The target was thymidylate kinase from Candidatus Aerophobetes.

Target sequence, possibly a single domain of the enzyme: MLFISFEGIDKSGKTTQTSLLAQYLKERGHRVLKTSEPGGTKLGIKAKEILLGPSHPKMSKISELLLYLADRAEHVEKIIKPALAQGKIVISDRFADATLAYQGYGRELKMEWIEELNRIVTQDILPDITFLLDINPSLARQRGEKKDRMEQEGQSFHQRVRQGYLELAKSHPERIKIVPGEEPPQSIHLTIREILSPYLASGEQKKNSPEKARLKRASIEGSEDVI

Starting nanobody, numbered sequentially along the chain rather than by an antibody scheme: QVQLVESGGALVQPGGSLRLSCAASGFTISNAILRWYRQAPGKEREWVAGMYPSLGETSYEDSVKGRFTISRDDARNTVYLQMNSLKPEDTAVYYCNVYLRRNYWGQGTQVTVSS

The predicted pose of the binder on its target:
Amino acid sequence: MLFISFEGIDKSGKTTQTSLLAQYLKERGHRVLKTSEPGGTKLGIKAKEILLGPSHPKMSKISELLLYLADRAEHVEKIIKPALAQGKIVISDRFADATLAYQGYGRELKMEWIEELNRIVTQDILPDITFLLDINPSLARQRGEKKDRMEQEGQSFHQRVRQGYLELAKSHPERIKIVPGEEPPQSIHLTIREILSPYLASGEQKKNSPEKARLKRASIEGSEDVI
Amino acid sequence: QVQLVESGGALVQPGGSLRLSCAASGFTISNAILRWYRQAPGKEREWVAGMYPSLGETSYEDSVKGRFTISRDDARNTVYLQMNSLKPEDTAVYYCNVYLRRNYWGQGTQVTVSS
Repeated sequence: MLFISFEGIDKSGKTTQTSLLAQYLKERGHRVLKTSEPGGTKLGIKAKEILLGPSHPKMSKISELLLYLADRAEHVEKIIKPALAQGKIVISDRFADATLAYQGYGRELKMEWIEELNRIVTQDILPDITFLLDINPSLARQRGEKKDRMEQEGQSFHQRVRQGYLELAKSHPERIKIVPGEEPPQSIHLTIREILSPYLASGEQKKNSPEKARLKRASIEGSEDVI
Repeated sequence: QVQLVESGGALVQPGGSLRLSCAASGFTISNAILRWYRQAPGKEREWVAGMYPSLGETSYEDSVKGRFTISRDDARNTVYLQMNSLKPEDTAVYYCNVYLRRNYWGQGTQVTVSS
């Protein structure tokens, strides 16, 4: 079992890369769950509609934070944790780092609030590895129209989010791997497979069992790694 | 302390060849992901070639396939880019990139293809 997350600003290629990785792992005989946040559960779909839809354009920052966290709490309990316990590889398009990047750095909410609430809602479960698809916000804007409330934020917001992701990667280099997102999709996929290769061998040795993975992540979370 | 020092950039005529070198210190390159990027004037930096040792694969941007070859010399701890059949559109600053837990970048070397 292995928990993988993908992070990055909108239009960074996460959907393409999660699909390529899921297919590759399935072809190698792994049981794979591909999922995403927000919207990974029935409750989460409702939260996603409120969060990203046009109905609440002036949503308060705290309301936004709490809705993302509610989505995550349900997603962890009902989807991620059971799949990991069944020995599946879980690939999540966004997870706890997204809230630190978007609500912490982007909305400038207090990081310590988000860190503590993330521990509660994730039940101390973290990805074993996180791929940050890093791309210039200018290039990301050229890839498509802004369709949801978060995508419609200004350039300075998205620049803060990108910088926030880079700071998180600097603080957690053993877990968060920066992948330059400006390469062709197949080249990015090969980089991801190369980086992931040692984790597949480790996962086969029960080193990454749900209990061991939880204890390993708790140990890493307790370190005093600061930016 | 990881350091990457590129060399070999020069002025060369169309159709010519050039070999870029990237000497690495502070780690052993044999297990790192090795890449070359380039940035032409007024353009964004683009990926050119990559070497993926655990997978045993190399990969190239379409416009350089068959003309450029990425390689390494483990004894010298050096990455190379052999560039053949150079064209004016290959004019750029070329950057060595190494992934080893994080990305490391060299300072770049200028390649100019002009008659």

Every structure and binding outcome here was predicted by computation, and none was measured.

The first mutant put P53A on the binder, and predicted binding fell far below that of the starting design, which served as the baseline. P53, in CDR2, had rested against the target's E194, and with alanine there was no reliable binding pose. Proline restricts the backbone, so it may have held the loop in the shape that let its neighbors reach E194 too.

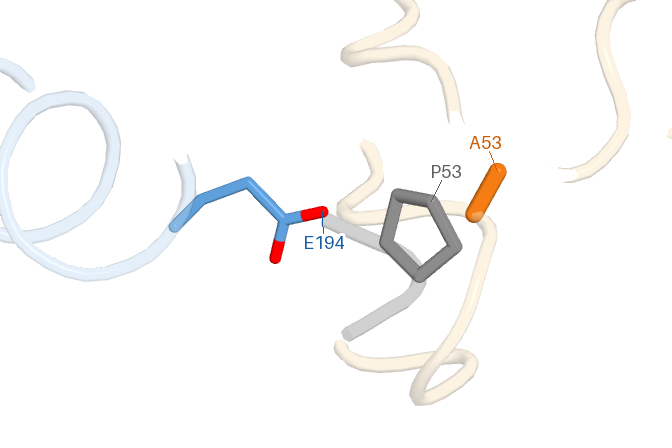
P53A near target E194, overlaid on the earlier pose, with the old side chain in gray, the new one in orange and target residues in blue. Dashes in these pictures mark polar contacts in a single prediction; the text counts only contacts that most of the models share.

In a word, the prediction for S54T with E57A was worse, and by a wide margin. In CDR2, S54 had hydrogen-bonded to the target's E194 through both backbone and side chain, while E57 had formed a salt bridge with the target's R193. The mutant could not be placed with confidence. Threonine adds a branch near the backbone and alanine removes a charge, but the paired substitutions left the cause unresolved.

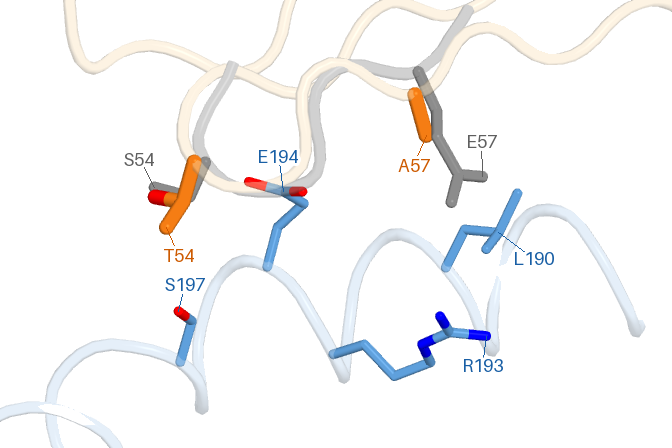
S54T and E57A with target L190, R193, E194 and S197.

With L55N present, the binder's modelled hold loosened sharply. This CDR2 leucine had lain across the target's L190, R193 and E194, with its backbone hydrogen-bonded to E194. Asparagine yielded no dependable pose. It probably made a poor cover for L190 and the aliphatic stems of the charged residues on that helix.

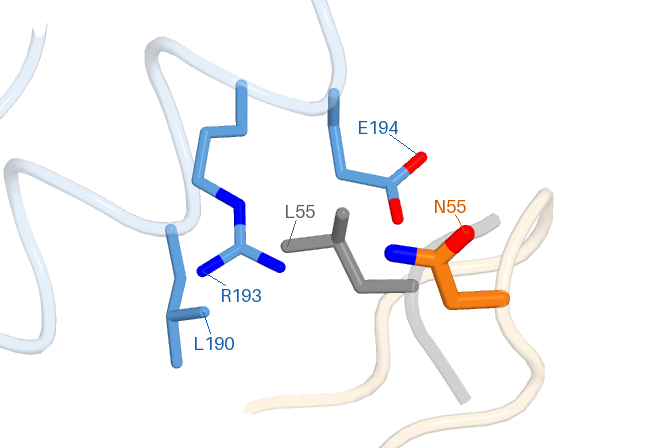
L55N with target L190, R193 and E194.

Given Y52H and R102F, the model expected greatly diminished binding. Y52, in CDR2, had hydrogen-bonded to the target's S187 and packed along L190, T191 and E194, whereas R102, in CDR3, had no persistent contact. No convincing complex emerged. Histidine's smaller ring and shorter reach made Y52H the likelier cause, although this mutant did not isolate it.

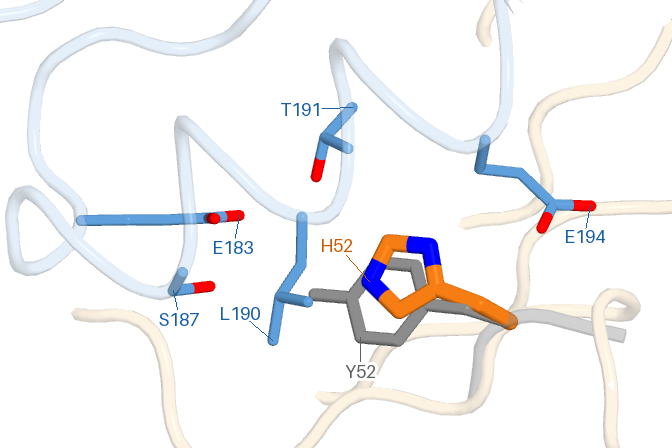
Y52H overlaid on the earlier pose, with target E183, S187, L190, T191 and E194.

Engineered into the baseline, I33H severely weakened predicted binding. The CDR1 isoleucine had sat against the target's T191 and E194, and the mutant's placement was uncertain. A flat, polar imidazole may have fitted badly where a compact hydrophobic side chain had met the helix.

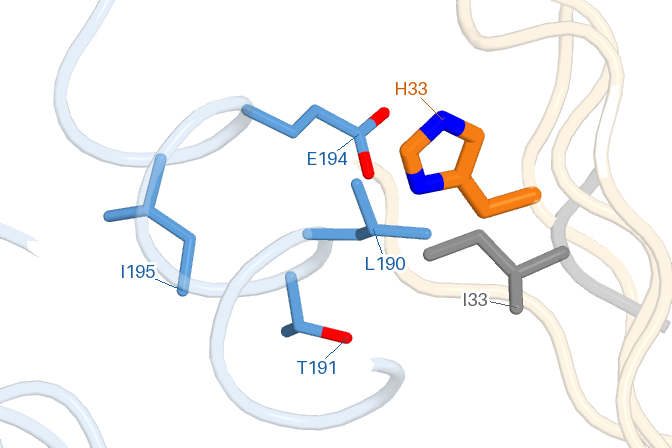
I33H with target L190, T191, E194 and I195.

A look at N103H showed improved predicted binding. In CDR3, asparagine had only grazed the target's strand residues I178 and P180. Histidine packed against both and hydrogen-bonded to the I178 backbone, suggesting that a polar ring suited a spot with both hydrophobic surface and an available backbone group. The pose shifted and binder E57 lost its salt bridge to target R193, so that pairing appeared dispensable in the new arrangement. N103H was carried forward.

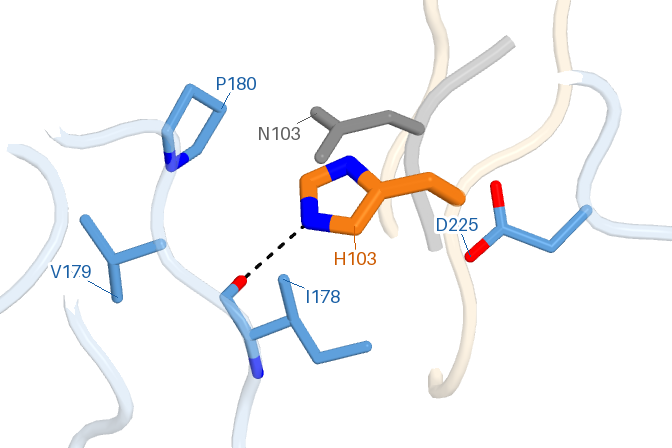
N103H with target I178, V179, P180 and D225.

Y99G on the binder took predicted binding up from the new baseline. The CDR3 tyrosine had packed against the target's I195, while glycine made a backbone-to-backbone hydrogen bond with I227, the last residue of the target sequence. As the pose shifted, binder I33 picked up target V226, and binder H103 traded its packing on I178 for packing on I227. Removing the ring plausibly made room for the target's tail. Y99G joined N103H in the baseline.

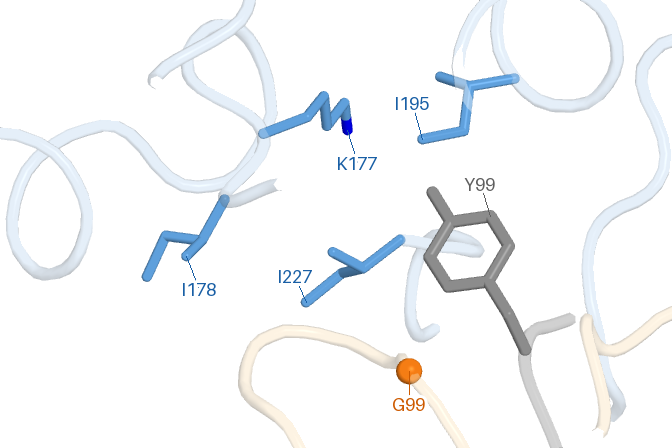
Y99G with target K177, I178, I195 and I227.

The computed verdict on Y52R was much worse. Tyrosine had hydrogen-bonded to the target's S187 and lain along L190, T191 and E194. In a different pose, arginine hydrogen-bonded to the S187 backbone and to T191, touched L190 and formed a salt bridge with E194. These attractive contacts did not explain the decline, though the change of pose suggested that the aromatic ring had helped to seat the binder.

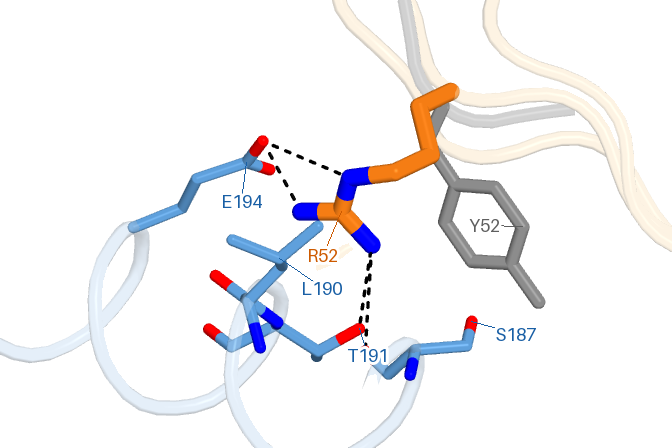
Y52R with target S187, L190, T191 and E194, the old binder overlaid on the new pose.

With F27I and R35N in place, the expected hold became far looser. Both positions lay in CDR1. F27 had no regular contact with the target, but R35 had packed on P180, formed a salt bridge with E183 and, in this baseline, hydrogen-bonded to T191. The mutant had no credible pose. Asparagine lacks arginine's reach and charge, which could account for the result, although F27I might also have disturbed the loop's own packing.

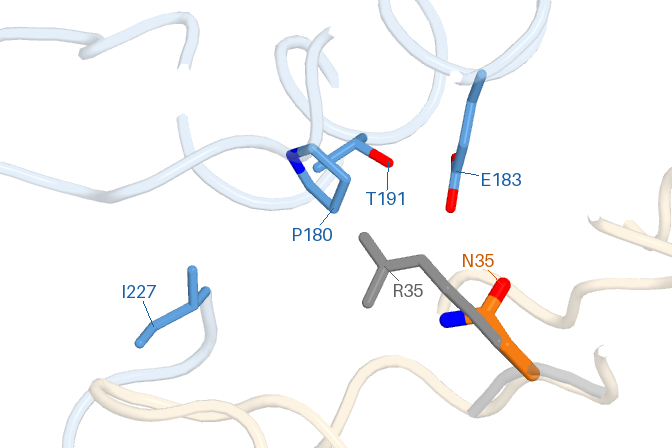
R35N overlaid on the earlier pose, with target P180, E183, T191 and I227.

For Y104K, the model expected essentially unaltered binding. Neither tyrosine nor lysine at this CDR3 position kept a consistent contact with the target. The pose shifted, and binder I33 and H103 stopped packing on target V226 and P180, respectively, at no evident cost. The baseline kept Y104.

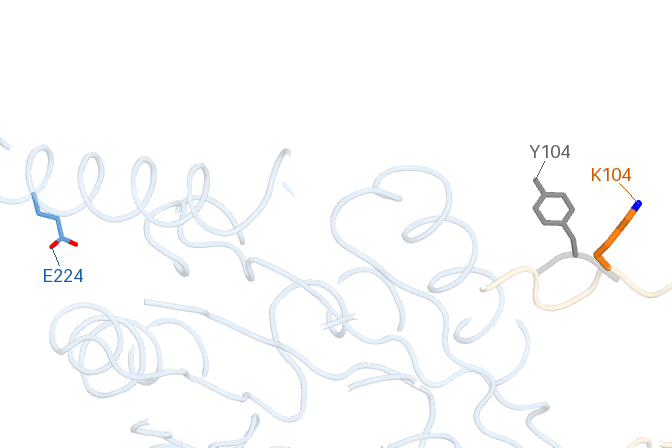
Y104K with target E224.

Built into the baseline, P53N greatly loosened modelled binding. Asparagine still touched the target's E194, as proline had, but the binder moved. Its E44 gained a hydrogen bond to target N136, and its Y52 gained a hydrogen bond to E183 and packing on S187. Meanwhile, binder I33, Y37 and W47 lost their packing on V226, E183 and S187, respectively. Together with P53A, this suggested that proline mattered more for loop shape than for its own contact.

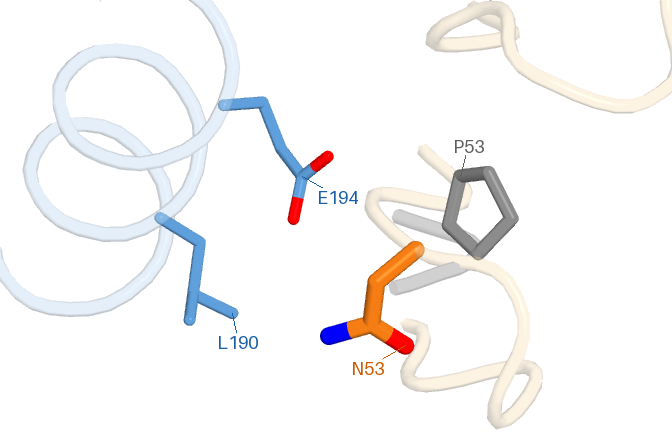
P53N with target L190 and E194, the old binder overlaid on the new pose.

A look at Y52N showed badly impaired predicted binding. Tyrosine's contacts with the target's S187, L190, T191 and E194 were gone, and in a different pose asparagine lay against K81, elsewhere on the target. As with histidine and arginine, the replacement apparently could not supply the broad ring and terminal hydroxyl that fitted the original helix.

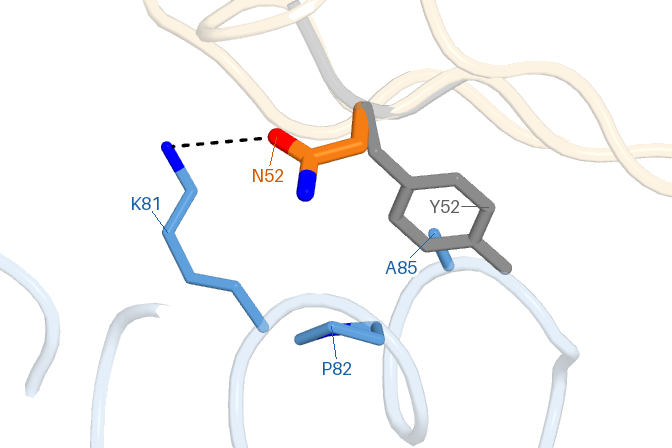
Y52N with target K81, P82 and A85, the old binder overlaid on the new pose.

S54K and L100K on the binder together brought predicted binding up. In CDR2, K54 gave up serine's side-chain hydrogen bond to the target's E194, kept the backbone one and packed against E194 and P198. In CDR3, L100 had packed on target E224, whereas K100 only brushed D225 and I227. Binder H103 also regained its packing on I178. Both lysines brought positive charge near acidic residues, which may have helped, but neither formed a salt bridge and neither could be credited alone. Both substitutions entered the baseline.

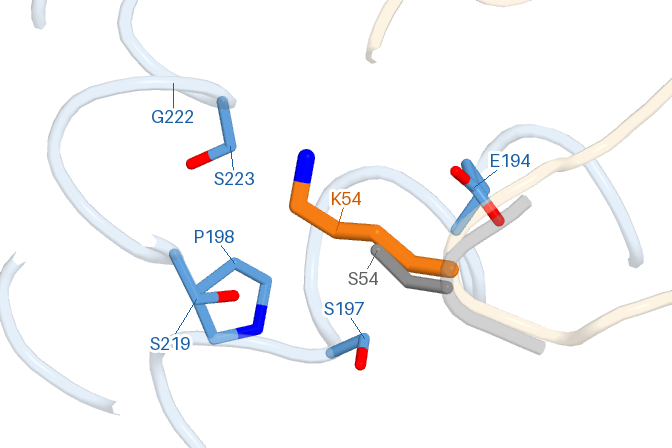
S54K with target E194, S197, P198, S219, G222 and S223.

In a word, R101N was predicted to be worse. The CDR3 arginine had packed against the target's D225 and formed a salt bridge with it, while asparagine made only glancing contact with P173 and V226. The acidic tail seemed to favor a long, positively charged partner here, and R101 stayed.

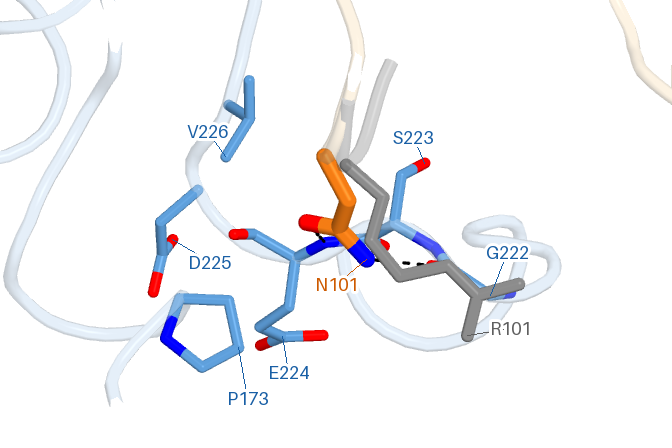
R101N with target P173 and the stretch from G222 to V226, including D225.

With H103N restoring the original residue, the binder's predicted hold loosened. Histidine's hydrogen bond to the target's I178 backbone and its packing on I178 and P180 gave way to faint contacts with I178, P180 and I227. The reversion indicated that histidine still contributed after the other substitutions had been added, and H103 was retained.

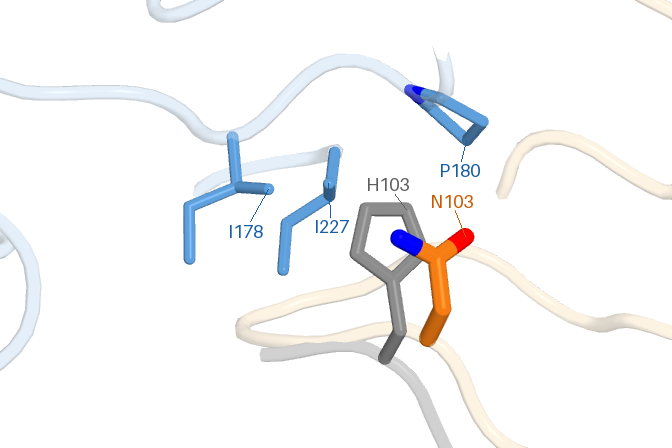
H103N with target I178, P180 and I227.

The best design overall carried S54K, Y99G, L100K and N103H. Its predicted binding was far better than that of the start, and its interface was modelled with confidence.

Final sequence: QVQLVESGGALVQPGGSLRLSCAASGFTISNAILRWYRQAPGKEREWVAGMYPKLGETSYEDSVKGRFTISRDDARNTVYLQMNSLKPEDTAVYYCNVGKRRHYWGQGTQVTVSS

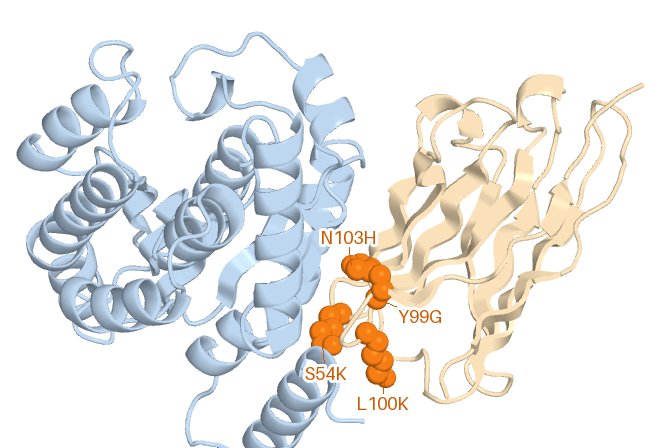
The final complex, with the target in pale blue, the binder in pale orange and the side chains that differ from the start as orange spheres.

Against this target, the predictions favored a largely hydrophobic, well-shaped surface over the helix bearing S187, L190, T191 and E194. On the binder, that meant compact I33, aromatic Y52, rigid P53 and aliphatic L55, with the backbones of positions 54 and 55 hydrogen-bonding to E194. Lysine was accommodated at 54, although its gain was seen only together with K100.

Around that core, the favored design met target E183 with binder R35 and framework Y37, and target E182 with framework R45, while framework W47 covered E183, P184 and S187. Those framework residues were never varied. In CDR3, the predictions preferred glycine to tyrosine at 99, arginine at 101 to pair with target D225, and histidine at 103 to engage I178 and P180. Position 104 tolerated lysine without benefit.

The predictions argued against polar replacements at 33 and 55, giving up Y52 or P53, and asparagine at 101 or 103. Losing R35 also looked risky, though it was tested only in a pair. Even a new salt bridge to the target's E194 did not compensate when the binder left its favored pose.